The surface this nanobody covers on RimM, a ribosome maturation factor from Bacillota, combines two kinds of chemistry: strands and loops rich in acidic side chains, and an aromatic patch that runs from the strands onto a helix.

Target sequence: MNRNNLLKILKNCEKNKEIVRIYLKYEDNYYYYIPIKINEEFFLGTEEEDFLLDGYSIRRIKDIKSAEPRDDLTSTIIKEEGLLENLIIPEIDLNSWENIFSSLSKINQNIIIEDEYNEEFWIGKIIDIKRDYILFKHFDADGIWSEEPIKIGYNIVTSITFNSRYVDVFSKYV

Starting nanobody: DVQLVESGGGLVQPGGSLRLSCAASESISRRALMAWYRQGPGEQRELVAVILSKNFIKYADSVKGRFTISRDNAKNMVYLLMSNLRPEDTAVYYCNRLLGGPWGQGTQVTVSS

Backbone model:
Amino acid sequence: MNRNNLLKILKNCEKNKEIVRIYLKYEDNYYYYIPIKINEEFFLGTEEEDFLLDGYSIRRIKDIKSAEPRDDLTSTIIKEEGLLENLIIPEIDLNSWENIFSSLSKINQNIIIEDEYNEEFWIGKIIDIKRDYILFKHFDADGIWSEEPIKIGYNIVTSITFNSRYVDVFSKYV
Amino acid sequence: DVQLVESGGGLVQPGGSLRLSCAASESISRRALMAWYRQGPGEQRELVAVILSKNFIKYADSVKGRFTISRDNAKNMVYLLMSNLRPEDTAVYYCNRLLGGPWGQGTQVTVSS
């Protein structure tokens, strides 16, 4: 799908608060989102799973292969149950990775950062924000924090997740 | 909404190995915690292993070092590789999301000489 058609679909779903099915360029799978804020480079949305709107995700537009609106019973149920009215729209500046991470640091919560192309996954907190990377302190599944923060270059970040139920649950035990 | 179907169980001798598979009927979130549980005869269902990503995995103490959980998001699959099996590992094994929905039928693992 070409970029202009992709942005048109995503913007229309954003305007109408519709679920969109998104396919990524580097895997043969799909995910459901409700778009919240979109520009030429970045997508912010909330993920729909099993009738739950679960957290927020930020993705690069360039990683999206194609998108199509979801028009089925699940879409109808989400609207009828009023699930969209309980969303708190996060204040994220999508103008650059630096601005995105600066916005996220103000939320004062742990986040997930991924390089999905290389199967890298980190969960933790931002320690410092630089022009082309962040310092990030992360923890493992046993709740043990790394001894040292790592550098995460903006160029490898494919996805950020925040305010999801799993992040919130694990954050209580670290 | 998403159905999870377990397979790969069977009868095995102590010290043997089995690989369990969990197939999802549609895409599941990469941020969903996926888990294997087991239920022995007359016992409550217990957590065996949890996976979010290859770098975020937790095991029950009773299976550490013997069992390996993995997931393949492209195929909508979760796996449990069980090695050095013991009679106390005999159970019906189920996969689900952690804090998840309805249970499938599971797959029977029987470890006996």

Residues are numbered sequentially along each chain, not by an antibody scheme. Every structure and every effect on binding here is a model's prediction, plausible but never measured. Each mutant is built on the best design so far and compared with it, and substitutions always refer to the binder.

What does R30S/R31K do in CDR1? Binder R30 forms salt bridges with target E27, E114 and E116, while binder R31 pairs with target E114 and hydrogen-bonds to S159 and T161, close to the like-charged R59.

Predicted affinity holds about level, and the starting design stays. The serine hydrogen-bonds to target E114, and the lysine keeps the E114 salt bridge and packs on I112 and T161. The salt bridges from position 30 seem dispensable in this combination.

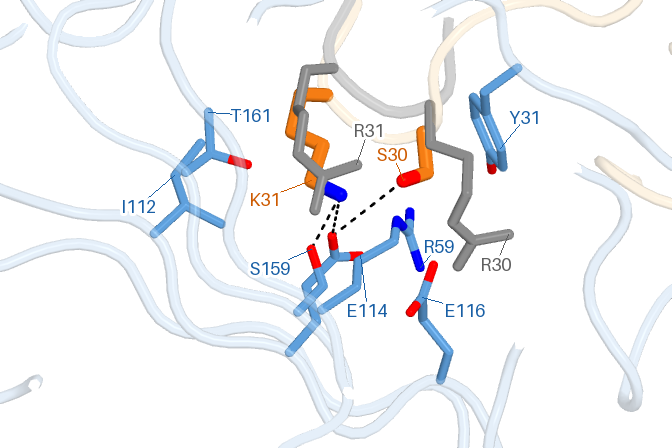
R30S/R31K near target E114, E116 and T161, with old side chains in gray, new ones in orange and target residues in blue. Dashes in these pictures mark polar contacts in a single prediction; the text goes by what most predictions agree on, which may be fewer bonds.

How does R31W/K58L fare? It replaces the CDR1 arginine lying against target T161 and a CDR2 lysine that pairs with target D142.

The mutant ranks worse and has no reliable docked position. Tryptophan may be too bulky for this polar site, and leucine cannot form a salt bridge, but the two effects cannot be separated.

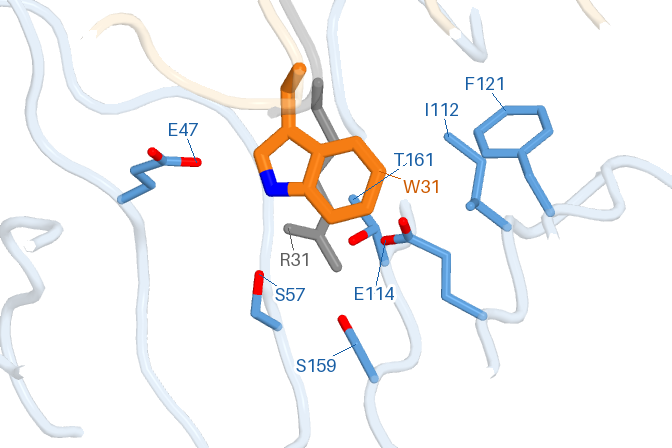
R31W with target I112, E114, S159 and T161.

What happens with S53E, at a CDR2 serine that rests against target F121?

The substitution is predicted to be harmless, though it is not kept. Glutamate also rests on target F121 and finds no charged partner, which suggests that this contact needs no particular polar group.

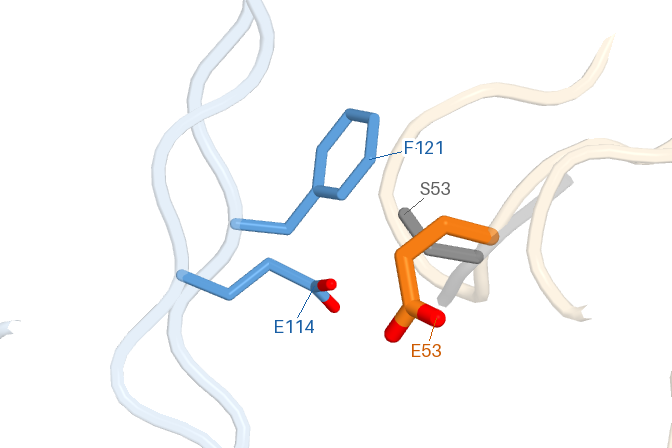
S53E with target E114 and F121.

What should we expect of S27T/F56R? In CDR1, S27 hydrogen-bonds to target N29 and the backbone of Y30. In CDR2, F56 nestles among target F121, I123, F139, D140, A141 and F170.

Predicted affinity falls, and the model cannot place the binder with confidence. A charged arginine in a largely hydrophobic pocket is the likelier cause, although the threonine may contribute.

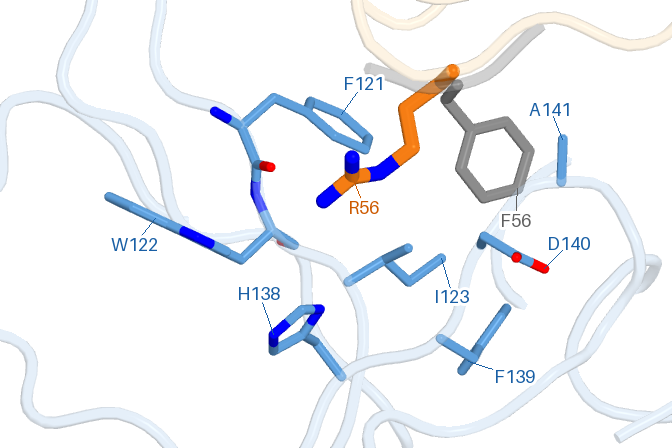
F56R, laid onto the earlier design's pose, with target F121, I123, F139 and A141.

Does E26D matter, given that this CDR1 glutamate only grazes target Y30?

The mutant ranks about the same and is set aside. The shorter aspartate lies against target Y30 and hydrogen-bonds to it, so a new contact need not bring a predicted gain.

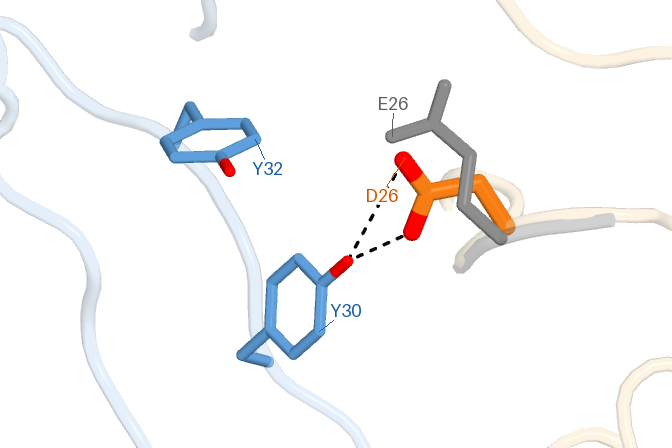
E26D with target Y30 and Y32.

What follows from S53R/F56I, which changes both the serine on target F121 and the phenylalanine in the neighboring pocket?

The pair scores below the starting design, with no dependable pose. Isoleucine is hydrophobic, but it may lack the reach and flat face needed to fill the pocket. The arginine's share is unknown.

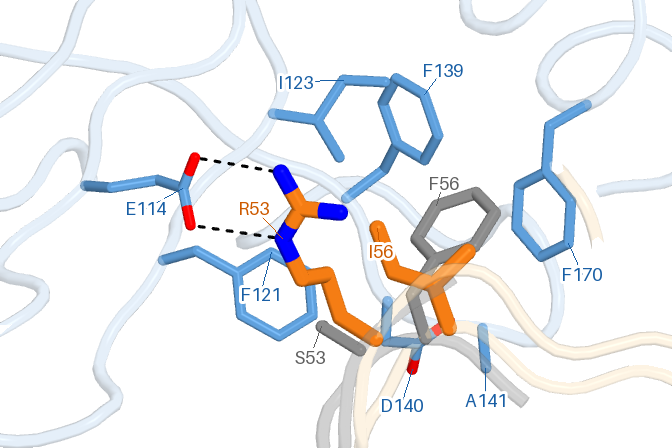
S53R/F56I with target E114, F121, I123, F139 and F170.

How does N55F/I57V turn out? These CDR2 residues flank F56, with N55 brushing target E119, E120 and F121, and I57 brushing target A141.

It is predicted to be harmful, and the docking becomes uncertain. Such faint original contacts do not explain the result, though a change in loop shape might.

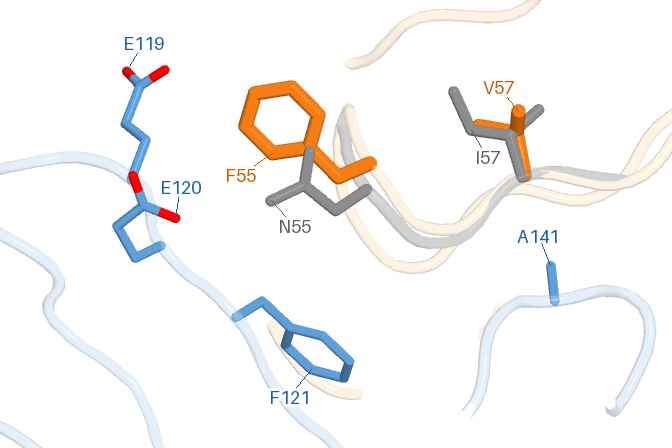
N55F/I57V with target E119, E120, F121 and A141.

What comes of A32S/S53A? Binder A32, in CDR1, makes only glancing contact with target Y166, while S53 lies on target F121.

Predicted affinity rises, and this becomes the best design so far. The new serine hydrogen-bonds to target E49, and the alanine preserves the packing on F121. A hydroxyl suits an acidic neighbor and may explain the gain, but neither substitution is tested alone.

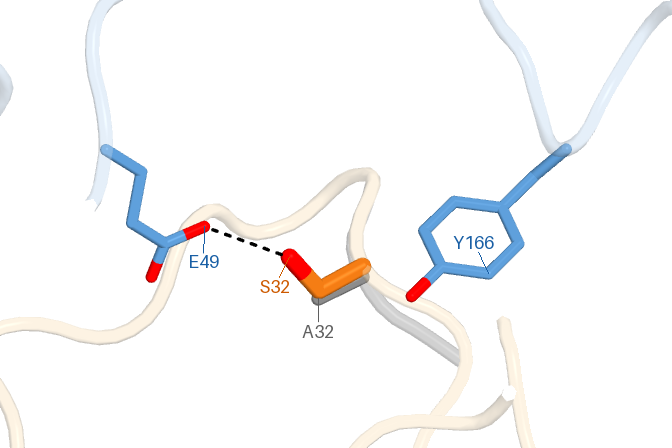
A32S with target E49 and Y166.

What is the effect of L98Y, in CDR3, where the leucine's backbone hydrogen-bonds to target Y166?

Predicted affinity is essentially unchanged, and leucine stays. The tyrosine scarcely reaches target Y166, so the added ring appears to find nothing useful to pack against.

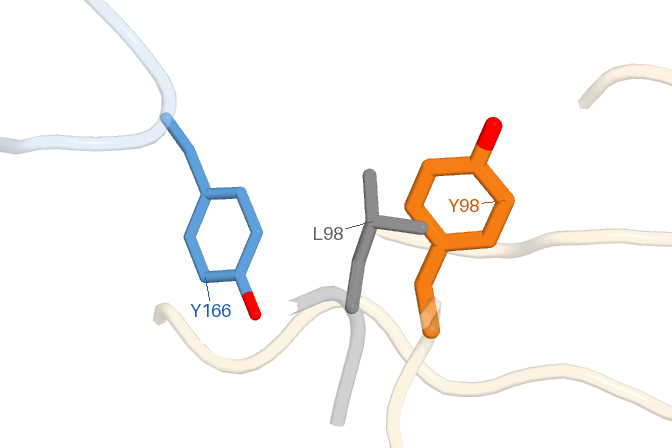
L98Y with target Y166.

Where does I28V/S29D rank? In CDR1, I28 lightly touches target Y31 and E49, while S29 hydrogen-bonds to target E47 and, through its backbone, to E49.

It ranks worse. The aspartate sits near the like-charged target E47, and the binder shifts: its S27 loses contact with target Y30, while its K54 and N55 pick up target E120. Replacing a hydrogen-bond donor with a repelling charge probably drives the move.

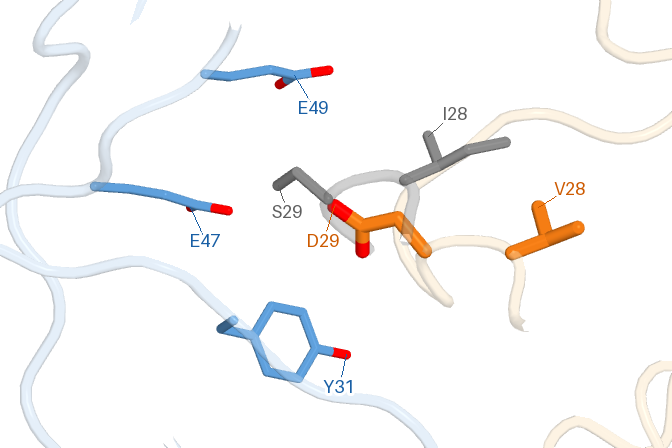
I28V/S29D with target Y31, E47 and E49.

What about I28V/F56W, which trims the same lightly engaged isoleucine and changes the ring in the pocket lined by target F121, I123 and F139?

The mutant scores level with the best design so far and is not adopted. Valine makes the same faint contacts as isoleucine, and tryptophan keeps the pocket contacts except for target F170. The pocket seems to accept a larger aromatic ring, and the tolerance of valine here points to S29D as the problem in the previous mutant.

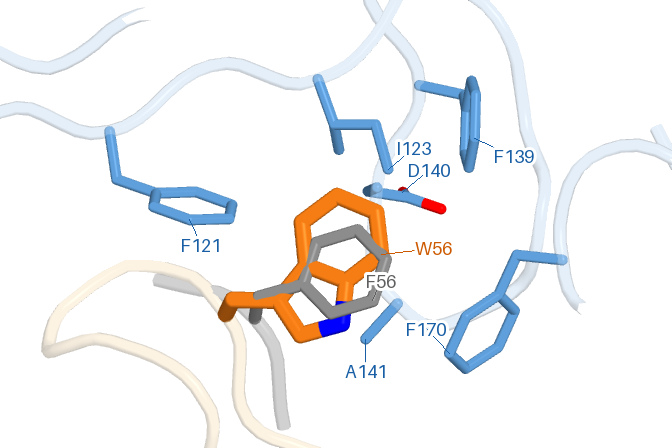
F56W with target F121, I123, F139, A141 and F170.

What does R31N do on its own? In the current design, the arginine packs against and hydrogen-bonds to target T161, near target R59, and no longer pairs with E114.

The substitution is predicted to be helpful and joins A32S/S53A in the best design so far. Asparagine keeps both interactions with target T161 without putting a positive charge beside R59. Relief of that repulsion is the likely benefit, and it fits the lack of any gain in the lysine mutant.

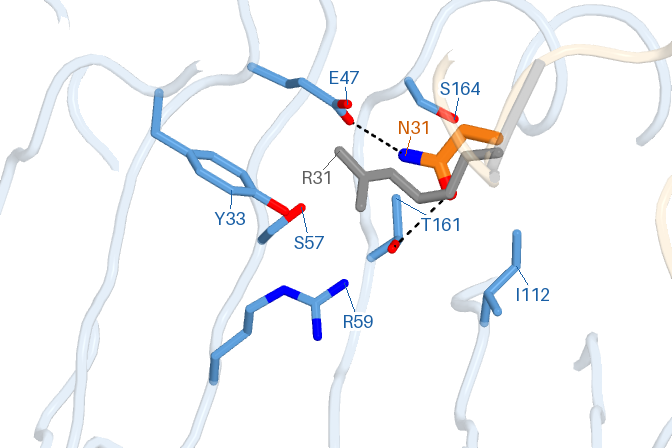
R31N with target E47, R59, I112 and T161.

How does N55G compare, now that this asparagine lies on target F121 and hydrogen-bonds to its backbone?

Predicted affinity falls. Glycine makes no lasting contact with the target, and in CDR3, binder R97 loses its salt bridge to target E49. The lost contacts, perhaps together with a floppier CDR2, could account for the drop.

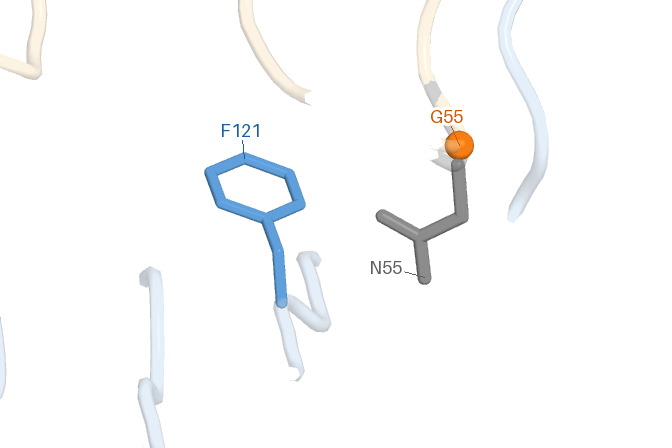
N55G with target F121.

What happens when N31R/F56I restores the arginine beside target T161 and puts isoleucine into the pocket at target F121 and F139?

The mutant ranks far worse and yields no trustworthy pose. The A32S/S53A design docks with that same arginine and differs from this mutant only at position 56, so the loss of the pose points to F56I. Hydrophobicity alone does not seem to satisfy the pocket.

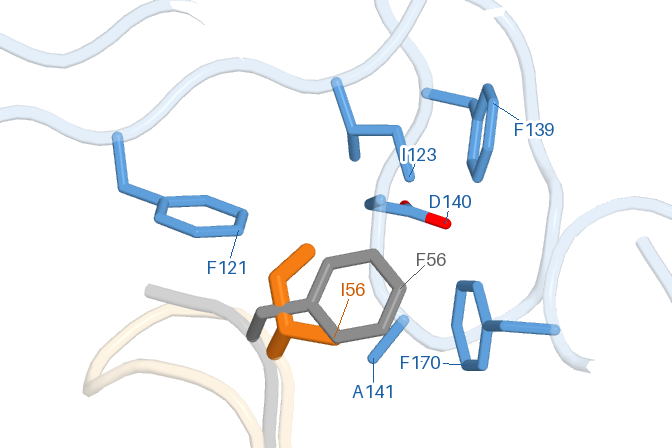
F56I with target F121, I123, F139, A141 and F170.

How does N55Y/R97K do? Binder N55 bonds to the backbone of target F121, and R97 forms salt bridges with target E49 and D50.

It scores below the best design so far. Lysine retains both salt bridges, while tyrosine leaves target F121 and lies against E119. The lost backbone bond may matter, or lysine may be a poorer partner for the acids than arginine.

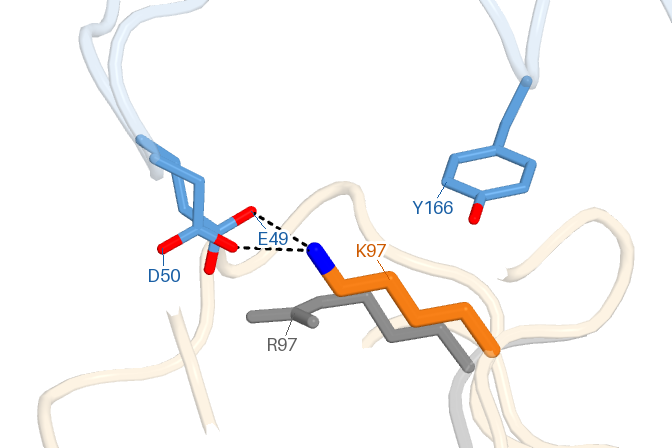
R97K with target E49, D50 and Y166.

What results from L33F/F56R? Binder L33, in CDR1, packs against target Y166 and F170, and F56 reaches the same F170 from its pocket.

Predicted affinity falls sharply, and no convincing complex emerges. Arginine again seems ill suited to the pocket, and a phenylalanine at position 33 may also crowd the target's helix.

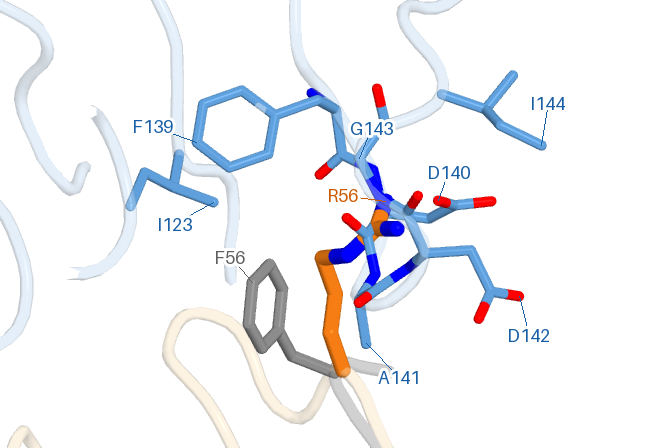
F56R, laid onto the earlier design's pose, with target I123, F139, D140 and A141.

What is predicted for R30I/I57L? Binder R30 pairs with target E27, E114 and E116 and leans on Y31, while I57 only skims target A141.

The pair is predicted to be harmful. The new isoleucine packs on target Y31, E114 and E116 without any salt bridge, and the leucine remains peripheral. Since serine is tolerated at position 30 alongside R31K, the trouble may be a nonpolar group against acids more than the missing charge. An effect of I57L cannot be excluded.

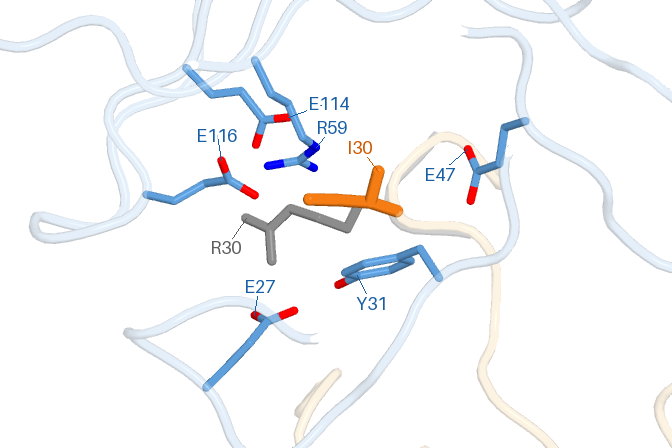
R30I with target E27, Y31, E114 and E116.

How does L33A/N55F come out? It shortens the leucine on target Y166 and F170 and replaces the asparagine bonded to the backbone of target F121.

Predicted affinity rises sharply, and both substitutions are kept. Alanine still touches target Y166 and F170, while binder L52 now packs on F170 and binder L98 on both rings. The new phenylalanine merely brushes target E119, so the bond to F121 is evidently not essential. A smaller residue at position 33 probably lets its neighbors close in on the helix, although the pair is not separated to confirm this.

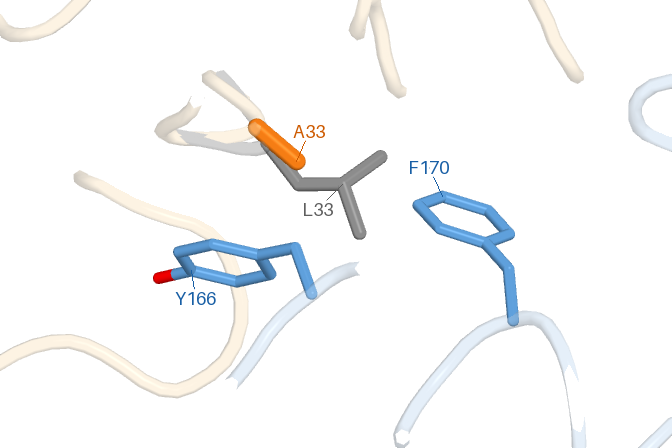
L33A with target Y166 and F170.

The best design overall carries R31N/A32S/L33A/S53A/N55F. It ranks far better than the starting nanobody, and its interface is predicted with confidence.

Its sequence is: DVQLVESGGGLVQPGGSLRLSCAASESISRNSAMAWYRQGPGEQRELVAVILAKFFIKYADSVKGRFTISRDNAKNMVYLLMSNLRPEDTAVYYCNRLLGGPWGQGTQVTVSS

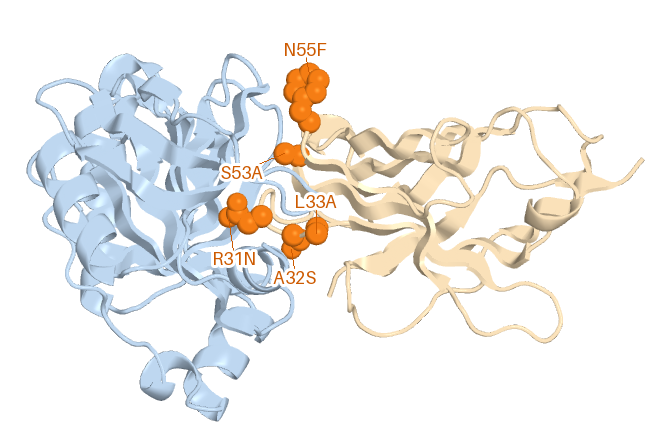
The whole final complex, with the target in pale blue, the binder in pale orange and side chains that differ from the start as orange spheres.

The predictions favor a binder that covers this target's aromatic patch closely. Binder position 56 needs an aromatic ring, phenylalanine or tryptophan, in the pocket of target F121, I123 and F139, and every mutant with isoleucine or arginine there ranks worse. Against target Y166 and F170, the favored arrangement is a small residue at 33 with leucines at 52 and 98. Position 53 is permissive, while the effect of position 55 seems to depend on the accompanying substitutions.

On the polar side, the predictions favor serines at binder positions 29 and 32 for target E47 and E49, a neutral asparagine at 31 for T161, and arginine or another polar residue at 30 facing E114 and E116. Binder K54, K58 and R97 supply salt bridges to target E119, D142 and the E49/D50 pair, respectively. The features to avoid are an acid next to target E47, a positive charge at 31 beside target R59, glycine at 55 and, less certainly, a nonpolar side chain at 30 or a bulky one at 31 or 33.